Side-chain swaps in a nanobody against a Halobacteriales nucleotidyltransferase domain protein

The starting design is a 115-residue nanobody modelled against a polymerase beta nucleotidyltransferase domain-containing protein from unclassified Halobacteriales. Its three CDR loops rest on a patch of target helices and loops.

Target sequence: MPTMIAADADTPVDTEAVRSVLCDHPVEFAVLFGSAARGEFHGESDVDVGVVFESFRTVRAYRTAREELIADLMSATGRNEIDLVDLDDAEPSVARHALSDAVVLLGDTARLSDLRDRYRVDENDSEFRTRLDRALERAGS

Starting nanobody: EVQLVESGGGLVQTGDSLRLSCAASGSISRTRIMAWFRQAPGKQRELVARVYSGVGEIYADFAKVRFTISRDTAKQTVYLQMSSLRPEDTAVYYCAVKRNGRYYWGQGTQVTVSS

The two are predicted to dock like this:
């Protein structure tokens, strides 16, 4: 058995430590999602964080912000794997998943509602139209 | 527990250049956001420039062209290179770091630009 000094299998994610990290990075909004947000974590679980970054002028600045944030989150949580989702740049299904059981860590709770509306409306509309188009094609053939 | 030491202020003439330095030390072992603010007599303290980890600079409109912020992350030091100085740049310049969502300030360094 490895020494269980930090991040042992039964220890909950320290959300205050995560929030403290997020406050010191160029992040406008953040949520915890996945098993940690549902209270269902174990030693193999990732810590899943969704964020909205401040605008960056260069790709290098964006990459640095992601790398530094992941590094600090690993240190604060004692976990070797952090799943960081950029809520403005994710696949719609990934963003919707991150937002469905989200616990807000940083930023305005109204932003959560706005993001859910953004992805729900776009996804629902697209899926409905796709299913309708398929049904109409089958009926017309 | 954050300790900030500004240096490089002084009296200069219109058109001169000046380089401010700030070292952060104490209990803060690694900071991601450092900034320069300034405050002229009777005015509110205002952002001059901000840098994230040596990249990701943001400037106030008055500073965009004439000032450059940079950071030596290994030394926890931030610099403000000021050029083409004007009398309206006269102010106390404050170094700041962000920690736990709060800015921590230095004592400031006076910059006075005469005609």

Numbering runs sequentially along each chain and follows no antibody scheme. In CDR1, Arg32 forms salt bridges with target Glu68 and Asp72 and lies against Glu68 and His25, while binder Ile33 also meets that histidine. In CDR2, Arg50 pairs with target Glu54, and Val55 rests on target Thr64. Binder Tyr52 hydrogen-bonds to target His25 and fits against His25, Pro26, Thr64 and Ala65. In CDR3, Asn100 hydrogen-bonds to target Ser20, and both Asn100 and Gly101 make backbone hydrogen bonds to target Asp24.

All structures and outcomes here are computed predictions and may not reflect real binding. Each mutant is made from, and compared with, the best design so far, called the incumbent. Swaps always refer to binder residues.

1. Tyr52 to Phe is combined with Gly54 to Ser. The tyrosine hydrogen-bonds to target His25, and the glycine has no steady partner. Predicted binding after these swaps is about the same, so the starting design remains the incumbent. Phe52 loses the hydrogen bond but keeps the ring's packing and adds target Glu68, while Ser54 stays free. Binder Ile33 now meets target Asp24, and binder Lys98 bonds to the backbone of target Cys23, which may offset the missing hydroxyl.

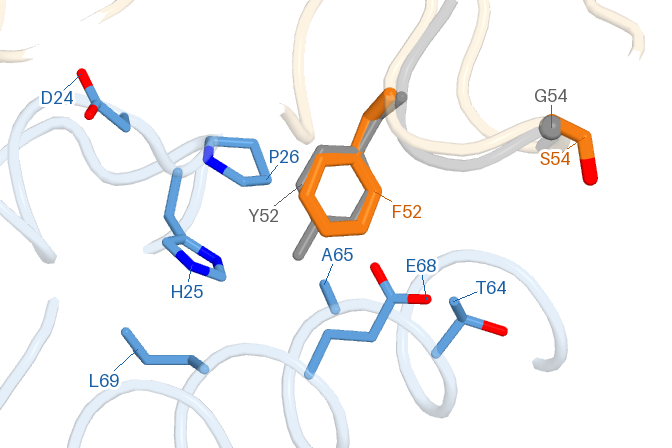
Tyr52 to Phe and Gly54 to Ser, with old side chains gray, new ones orange, and target residues including His25, Pro26 and Glu68 blue. The close-ups each come from a single predicted structure, whose polar contacts are dashed; the description keeps to bonds found in a majority of the models.

2. Ile33 to Phe and Tyr52 to Arg replace residues that both lie against target His25. Following the swaps, the complex is predicted to be far less stable. No reliable placement emerges. Crowding by phenylalanine or loss of the tyrosine ring could be responsible.

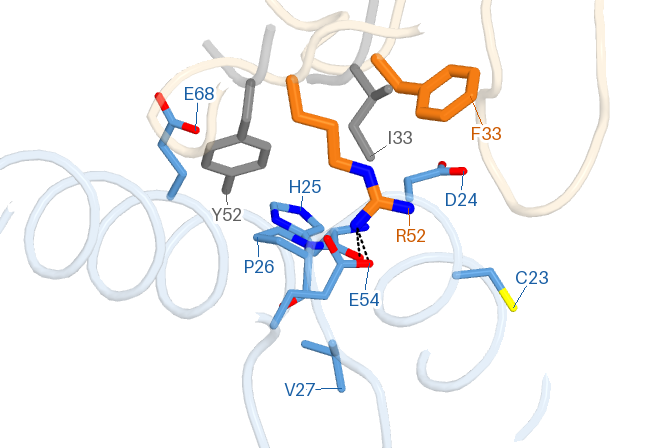
Ile33 to Phe and Tyr52 to Arg beside target Asp24, His25 and Pro26.

3. Val55 to Pro alters a contact with target Thr64, and Gly101 to Leu alters a residue whose backbone bonds to target Asp24. For this mutant, computed binding shows a large loss relative to the incumbent. Its position on the target is uncertain. Both swaps restrict backbone geometry and may distort their loops.

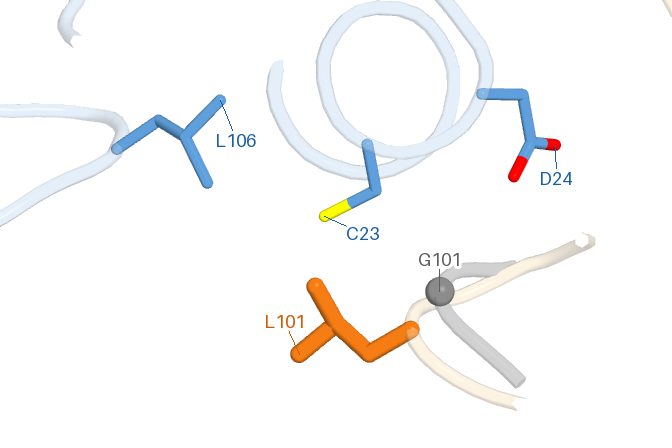
Gly101 to Leu, overlaid on the incumbent's pose, near target Cys23 and Asp24.

4. Gly56 to Ser and Arg99 to Leu change residues that only graze target Ala61 and Asp24, respectively. Binding afterward is expected to be much weaker, and the nanobody finds no convincing orientation. Such light original contacts do not explain a loss this large.

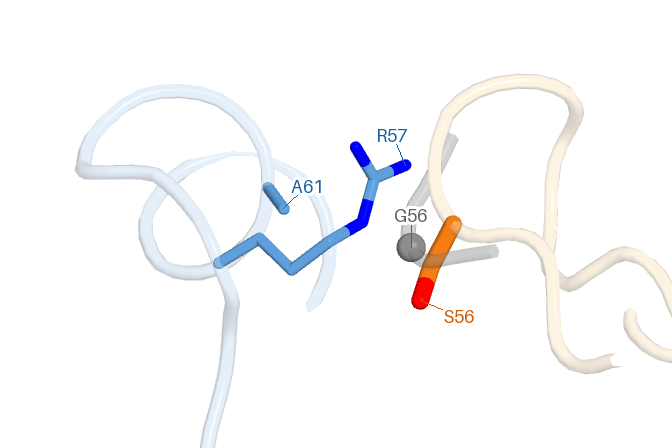
Gly56 to Ser with target Arg57 and Ala61.

5. Tyr52 to Phe removes the hydroxyl bonded to target His25, and Gly56 to Asn adds a side chain near target Ala61. Following these swaps, the modelled complex is less stable. Asn56 lies against target Phe56 and Ala61, while binder Phe52 loses the hydrogen bond and trades target Thr64 for Glu68. Binder Ile33 gains target Asp24. Since Phe52 is tolerated in mutant 1, suspicion falls on the asparagine, whose amide may be partly buried without a bonding partner.

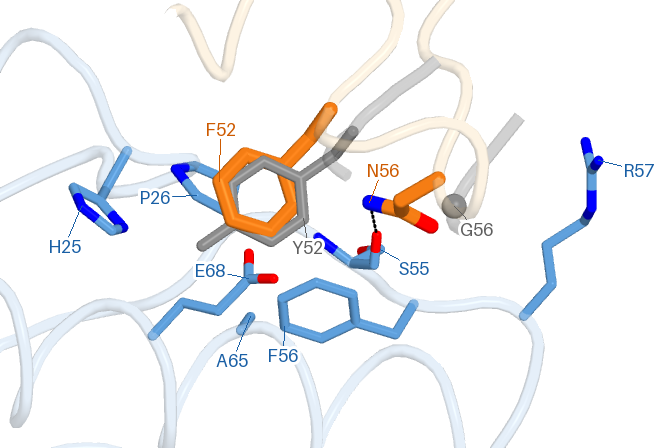
Tyr52 to Phe and Gly56 to Asn among target His25, Pro26, Phe56 and Glu68.

6. Val55 to Tyr enlarges the residue on target Thr64, and Asn100 to Arg replaces the one bonded to target Ser20 and Asp24. Predicted binding for this mutant falls far below that of the incumbent. The interface is unresolved, possibly because one or both larger side chains do not fit.

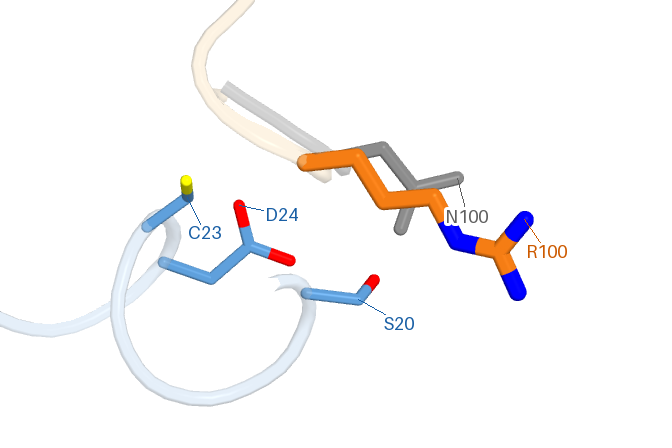
Asn100 to Arg, superposed on the incumbent's pose, with target Ser20, Cys23 and Asp24.

7. Arg32 to Phe accompanies Gly101 to Pro. The arginine pairs with target Glu68 and Asp72, and the glycine backbone bonds to target Asp24. Binding after the swaps is predicted to be weaker. New contacts cannot be assigned with confidence, but phenylalanine lacks a charge and proline lacks a backbone NH, so either could remove a polar anchor.

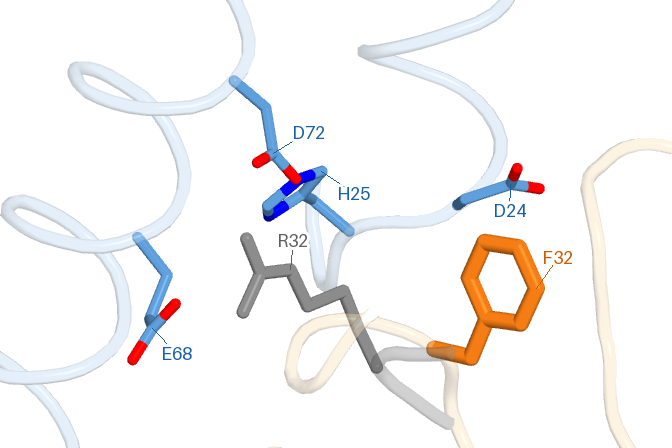
Arg32 to Phe, laid onto the incumbent's pose, near target His25, Glu68 and Asp72.

8. Ile33 to Val shortens one neighbor of target His25, while Tyr52 to Trp enlarges another. The resulting complex is computed to be much less stable and has no dependable geometry. The indole may be too bulky for the tyrosine's site, or valine may fall short of the histidine.

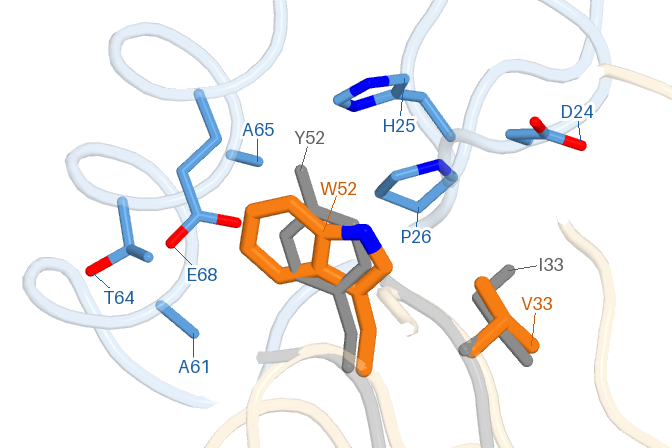
Ile33 to Val and Tyr52 to Trp with target His25, Pro26, Thr64 and Ala65.

9. Asn100 to Gln and Gly101 to Leu change the CDR3 segment that bonds to target Ser20 and Asp24. When binding is modelled, the result is a large loss against the incumbent. No clear docking arrangement appears. This turn may need its short amide, its flexible glycine or both.

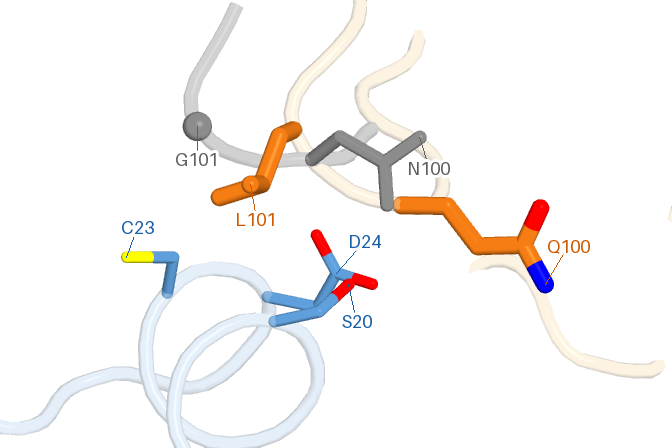
Asn100 to Gln and Gly101 to Leu beside target Ser20, Cys23 and Asp24.

10. Arg32 to Tyr is paired with Ile33 to Val. Both original residues touch target His25, and the arginine also bridges to target Glu68 and Asp72. Expected binding after these swaps is far weaker, with the pose left in doubt. Loss of the positive charge is a plausible cause, although Val33 also appears in mutant 8 and may contribute.

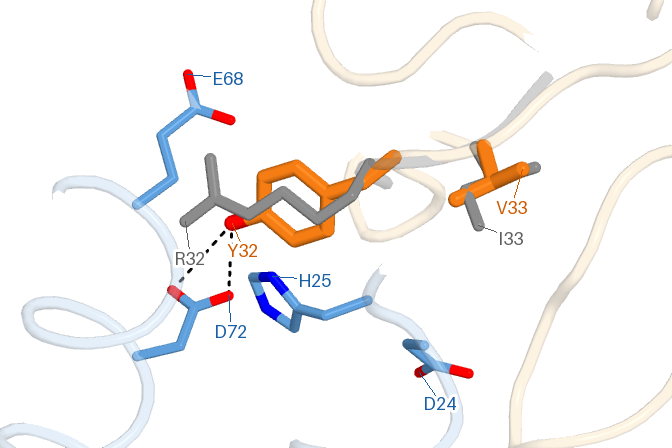
Arg32 to Tyr and Ile33 to Val with target Asp24, His25, Glu68 and Asp72.

11. Arg50 to His replaces the salt-bridge partner of target Glu54, and Tyr52 to Phe removes the hydroxyl at target His25. Following the swaps, predicted stability of the complex drops sharply. The nanobody cannot be placed reliably. Given mutant 1, the likelier cause is His50, which is shorter than arginine and mostly uncharged.

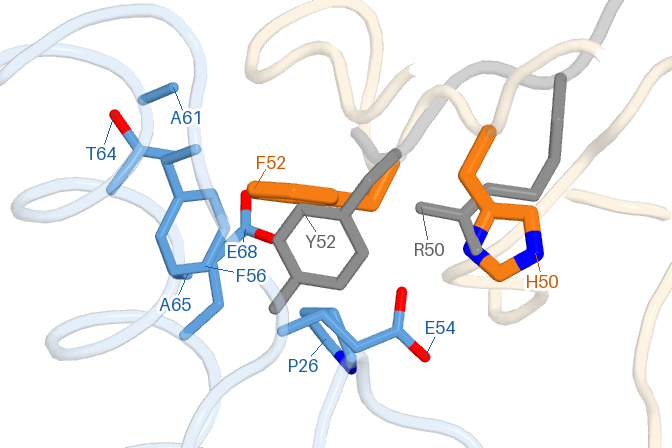
Arg50 to His and Tyr52 to Phe near target Pro26, Glu54 and Ala65.

12. Gly56 to His and Ile58 to Ser change residues that lightly brush target Ala61 and Glu54, respectively. Computed binding for this mutant shows a large gain, and it becomes the incumbent. His56 sits against target Pro26 and Phe56 and hydrogen-bonds to target Glu54, whereas Ser58 makes no lasting contact. Elsewhere, binder Ile33 and Asn100 gain packing on target Asp24 and Ser20, and binder Lys98 bonds to the backbone of target Cys23. Histidine probably helps by combining a ring with a polar group, which serine and asparagine cannot do, but its effect is not separated from that of Ser58.

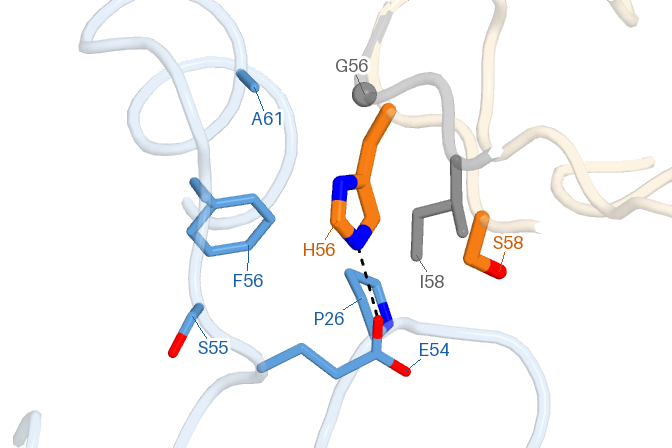
Gly56 to His and Ile58 to Ser with target Pro26, Glu54 and Phe56.

13. Ser53 to Leu and Ser58 to Asn are made with His56 in place. Ser53 hydrogen-bonds to target Glu68, and Ser58 has no regular partner. Binding after the swaps is predicted to be stronger, and both are carried forward in the new incumbent. Leu53 lies against target Glu68, and Asn58 just reaches target Glu54. That Glu68 loses its packing with binder Arg32 and a hydrogen bond that binder Tyr52 makes in the previous incumbent, but keeps its salt bridge. Leucine may usefully cover the glutamate's aliphatic stem, though Asn58 could share the credit.

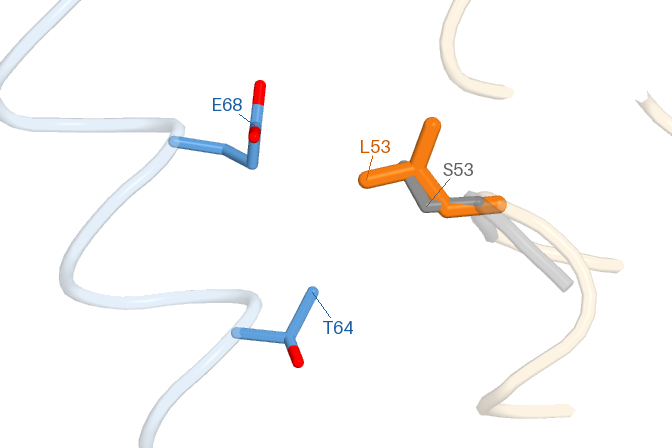
Ser53 to Leu beside target Thr64 and Glu68.

14. Tyr52 to Leu replaces the ring on target His25, Pro26 and Ala65, and Val55 to Ile extends the side chain on target Ala61 and Thr64. Following these swaps, the complex is expected to be far less stable. Its arrangement is poorly defined. Leucine may be a poor substitute for a flat ring, or isoleucine may crowd the helix.

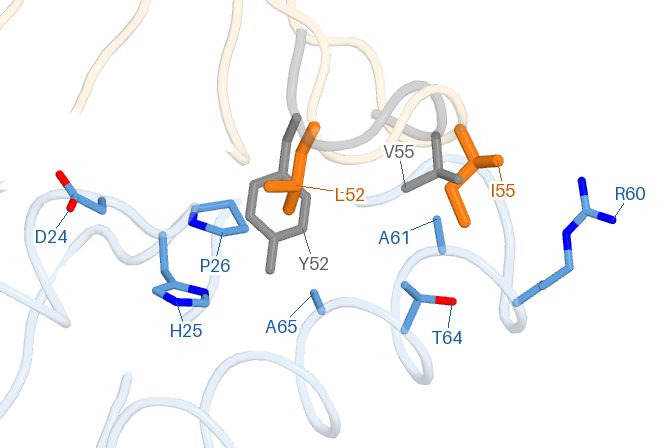
Tyr52 to Leu and Val55 to Ile among target His25, Pro26, Ala61 and Thr64.

15. Arg32 to Asn changes the partner of target Glu68 and Asp72, and Tyr52 to Phe changes the residue bonded to target His25. For this mutant, modelled binding shows a large loss relative to the incumbent. Asn32 merely skims target Asp24, while Phe52 keeps its packing without the hydrogen bond. Binder Arg30 now pairs with target Glu68, and binder Thr31 touches that glutamate and bonds to target Asp72. These substitutes apparently cannot make up for the lost Arg32 salt bridges and tyrosine hydroxyl.

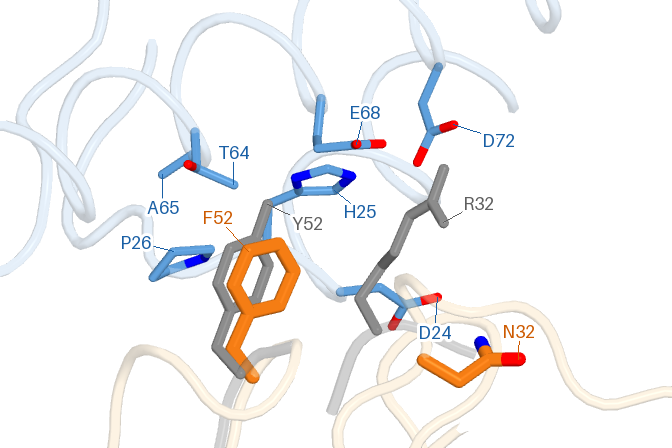
Arg32 to Asn and Tyr52 to Phe with target Asp24, His25, Glu68 and Asp72.

16. Leu53 to Tyr and Asn100 to Lys replace residues that contact target Glu68 and Asp24, respectively. Predicted binding after these swaps is much weaker. Tyr53 bonds to target His25 and spreads over His25, Pro26, Thr64, Ala65 and Glu68, while binder Lys100 makes backbone bonds to target Ser20 and Asp24. Binder Tyr52 loses its bond to target His25 and its contact with Ala65, and binder Arg32 leaves that histidine. The new tyrosine seems to compete for a site already filled, although the lysine may also matter.

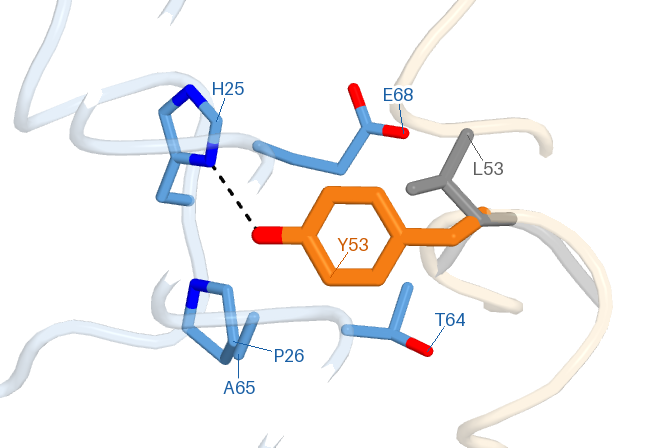
Leu53 to Tyr with target His25, Pro26, Thr64, Ala65 and Glu68.

17. Tyr52 to Leu removes the ring at target His25 and Pro26, and Asn100 to Asp changes a residue whose backbone bonds to target Asp24. Following the swaps, the computed complex is far less stable. No trustworthy pose results. Lost aromatic packing and repulsion between the aspartates are both plausible causes.

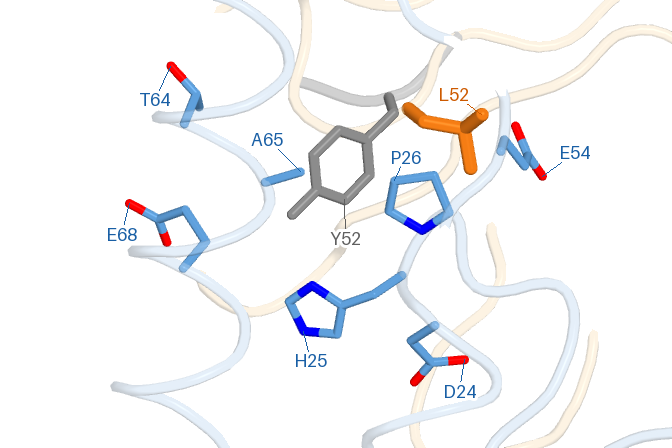
Tyr52 to Leu, overlaid on the incumbent's pose, near target His25, Pro26 and Ala65.

The best design overall is mutant 13, which differs from the start by Ser53 to Leu, Gly56 to His and Ile58 to Asn. Its interface is modelled with confidence, and its predicted binding is far better than that of the starting design.

Final nanobody: EVQLVESGGGLVQTGDSLRLSCAASGSISRTRIMAWFRQAPGKQRELVARVYLGVHENYADFAKVRFTISRDTAKQTVYLQMSSLRPEDTAVYYCAVKRNGRYYWGQGTQVTVSS

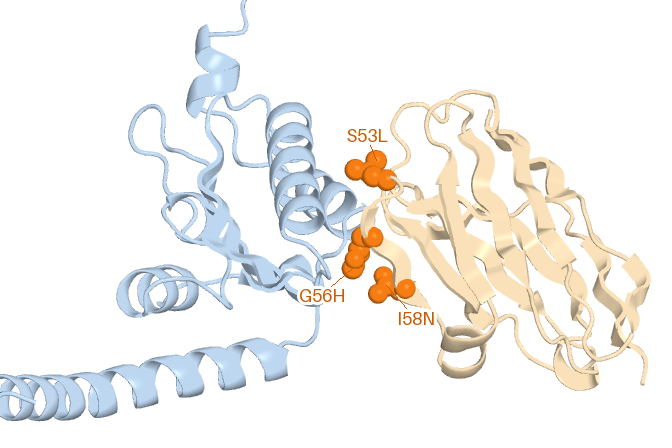
The final complex, with the target pale blue, the binder pale orange and the side chains that differ from the start as orange spheres.

The predictions favor a binder that meets this target's acidic residues with positive charges and hydrogen bonds, and covers target His25 and Pro26 with rings. On the binder, that means Arg32 for target Glu68 and Asp72, Arg50 for target Glu54, and tyrosine at position 52, where phenylalanine is tolerated in only one pairing. They also favor histidine at binder position 56, which both packs and bonds, and aliphatic side chains at positions 33, 53 and 55 (Ile, Leu and Val). In CDR3, Lys98, Asn100 and Gly101 hold target Cys23 and Asp24 through hydrogen bonds involving the backbone.

The predictions disfavor mutants that remove either arginine, put Arg, Leu or Trp at binder position 52, add a competing tyrosine at 53, or replace Val55, Asn100 or Gly101. Because every mutant carries two swaps, these preferences for individual positions remain inferences.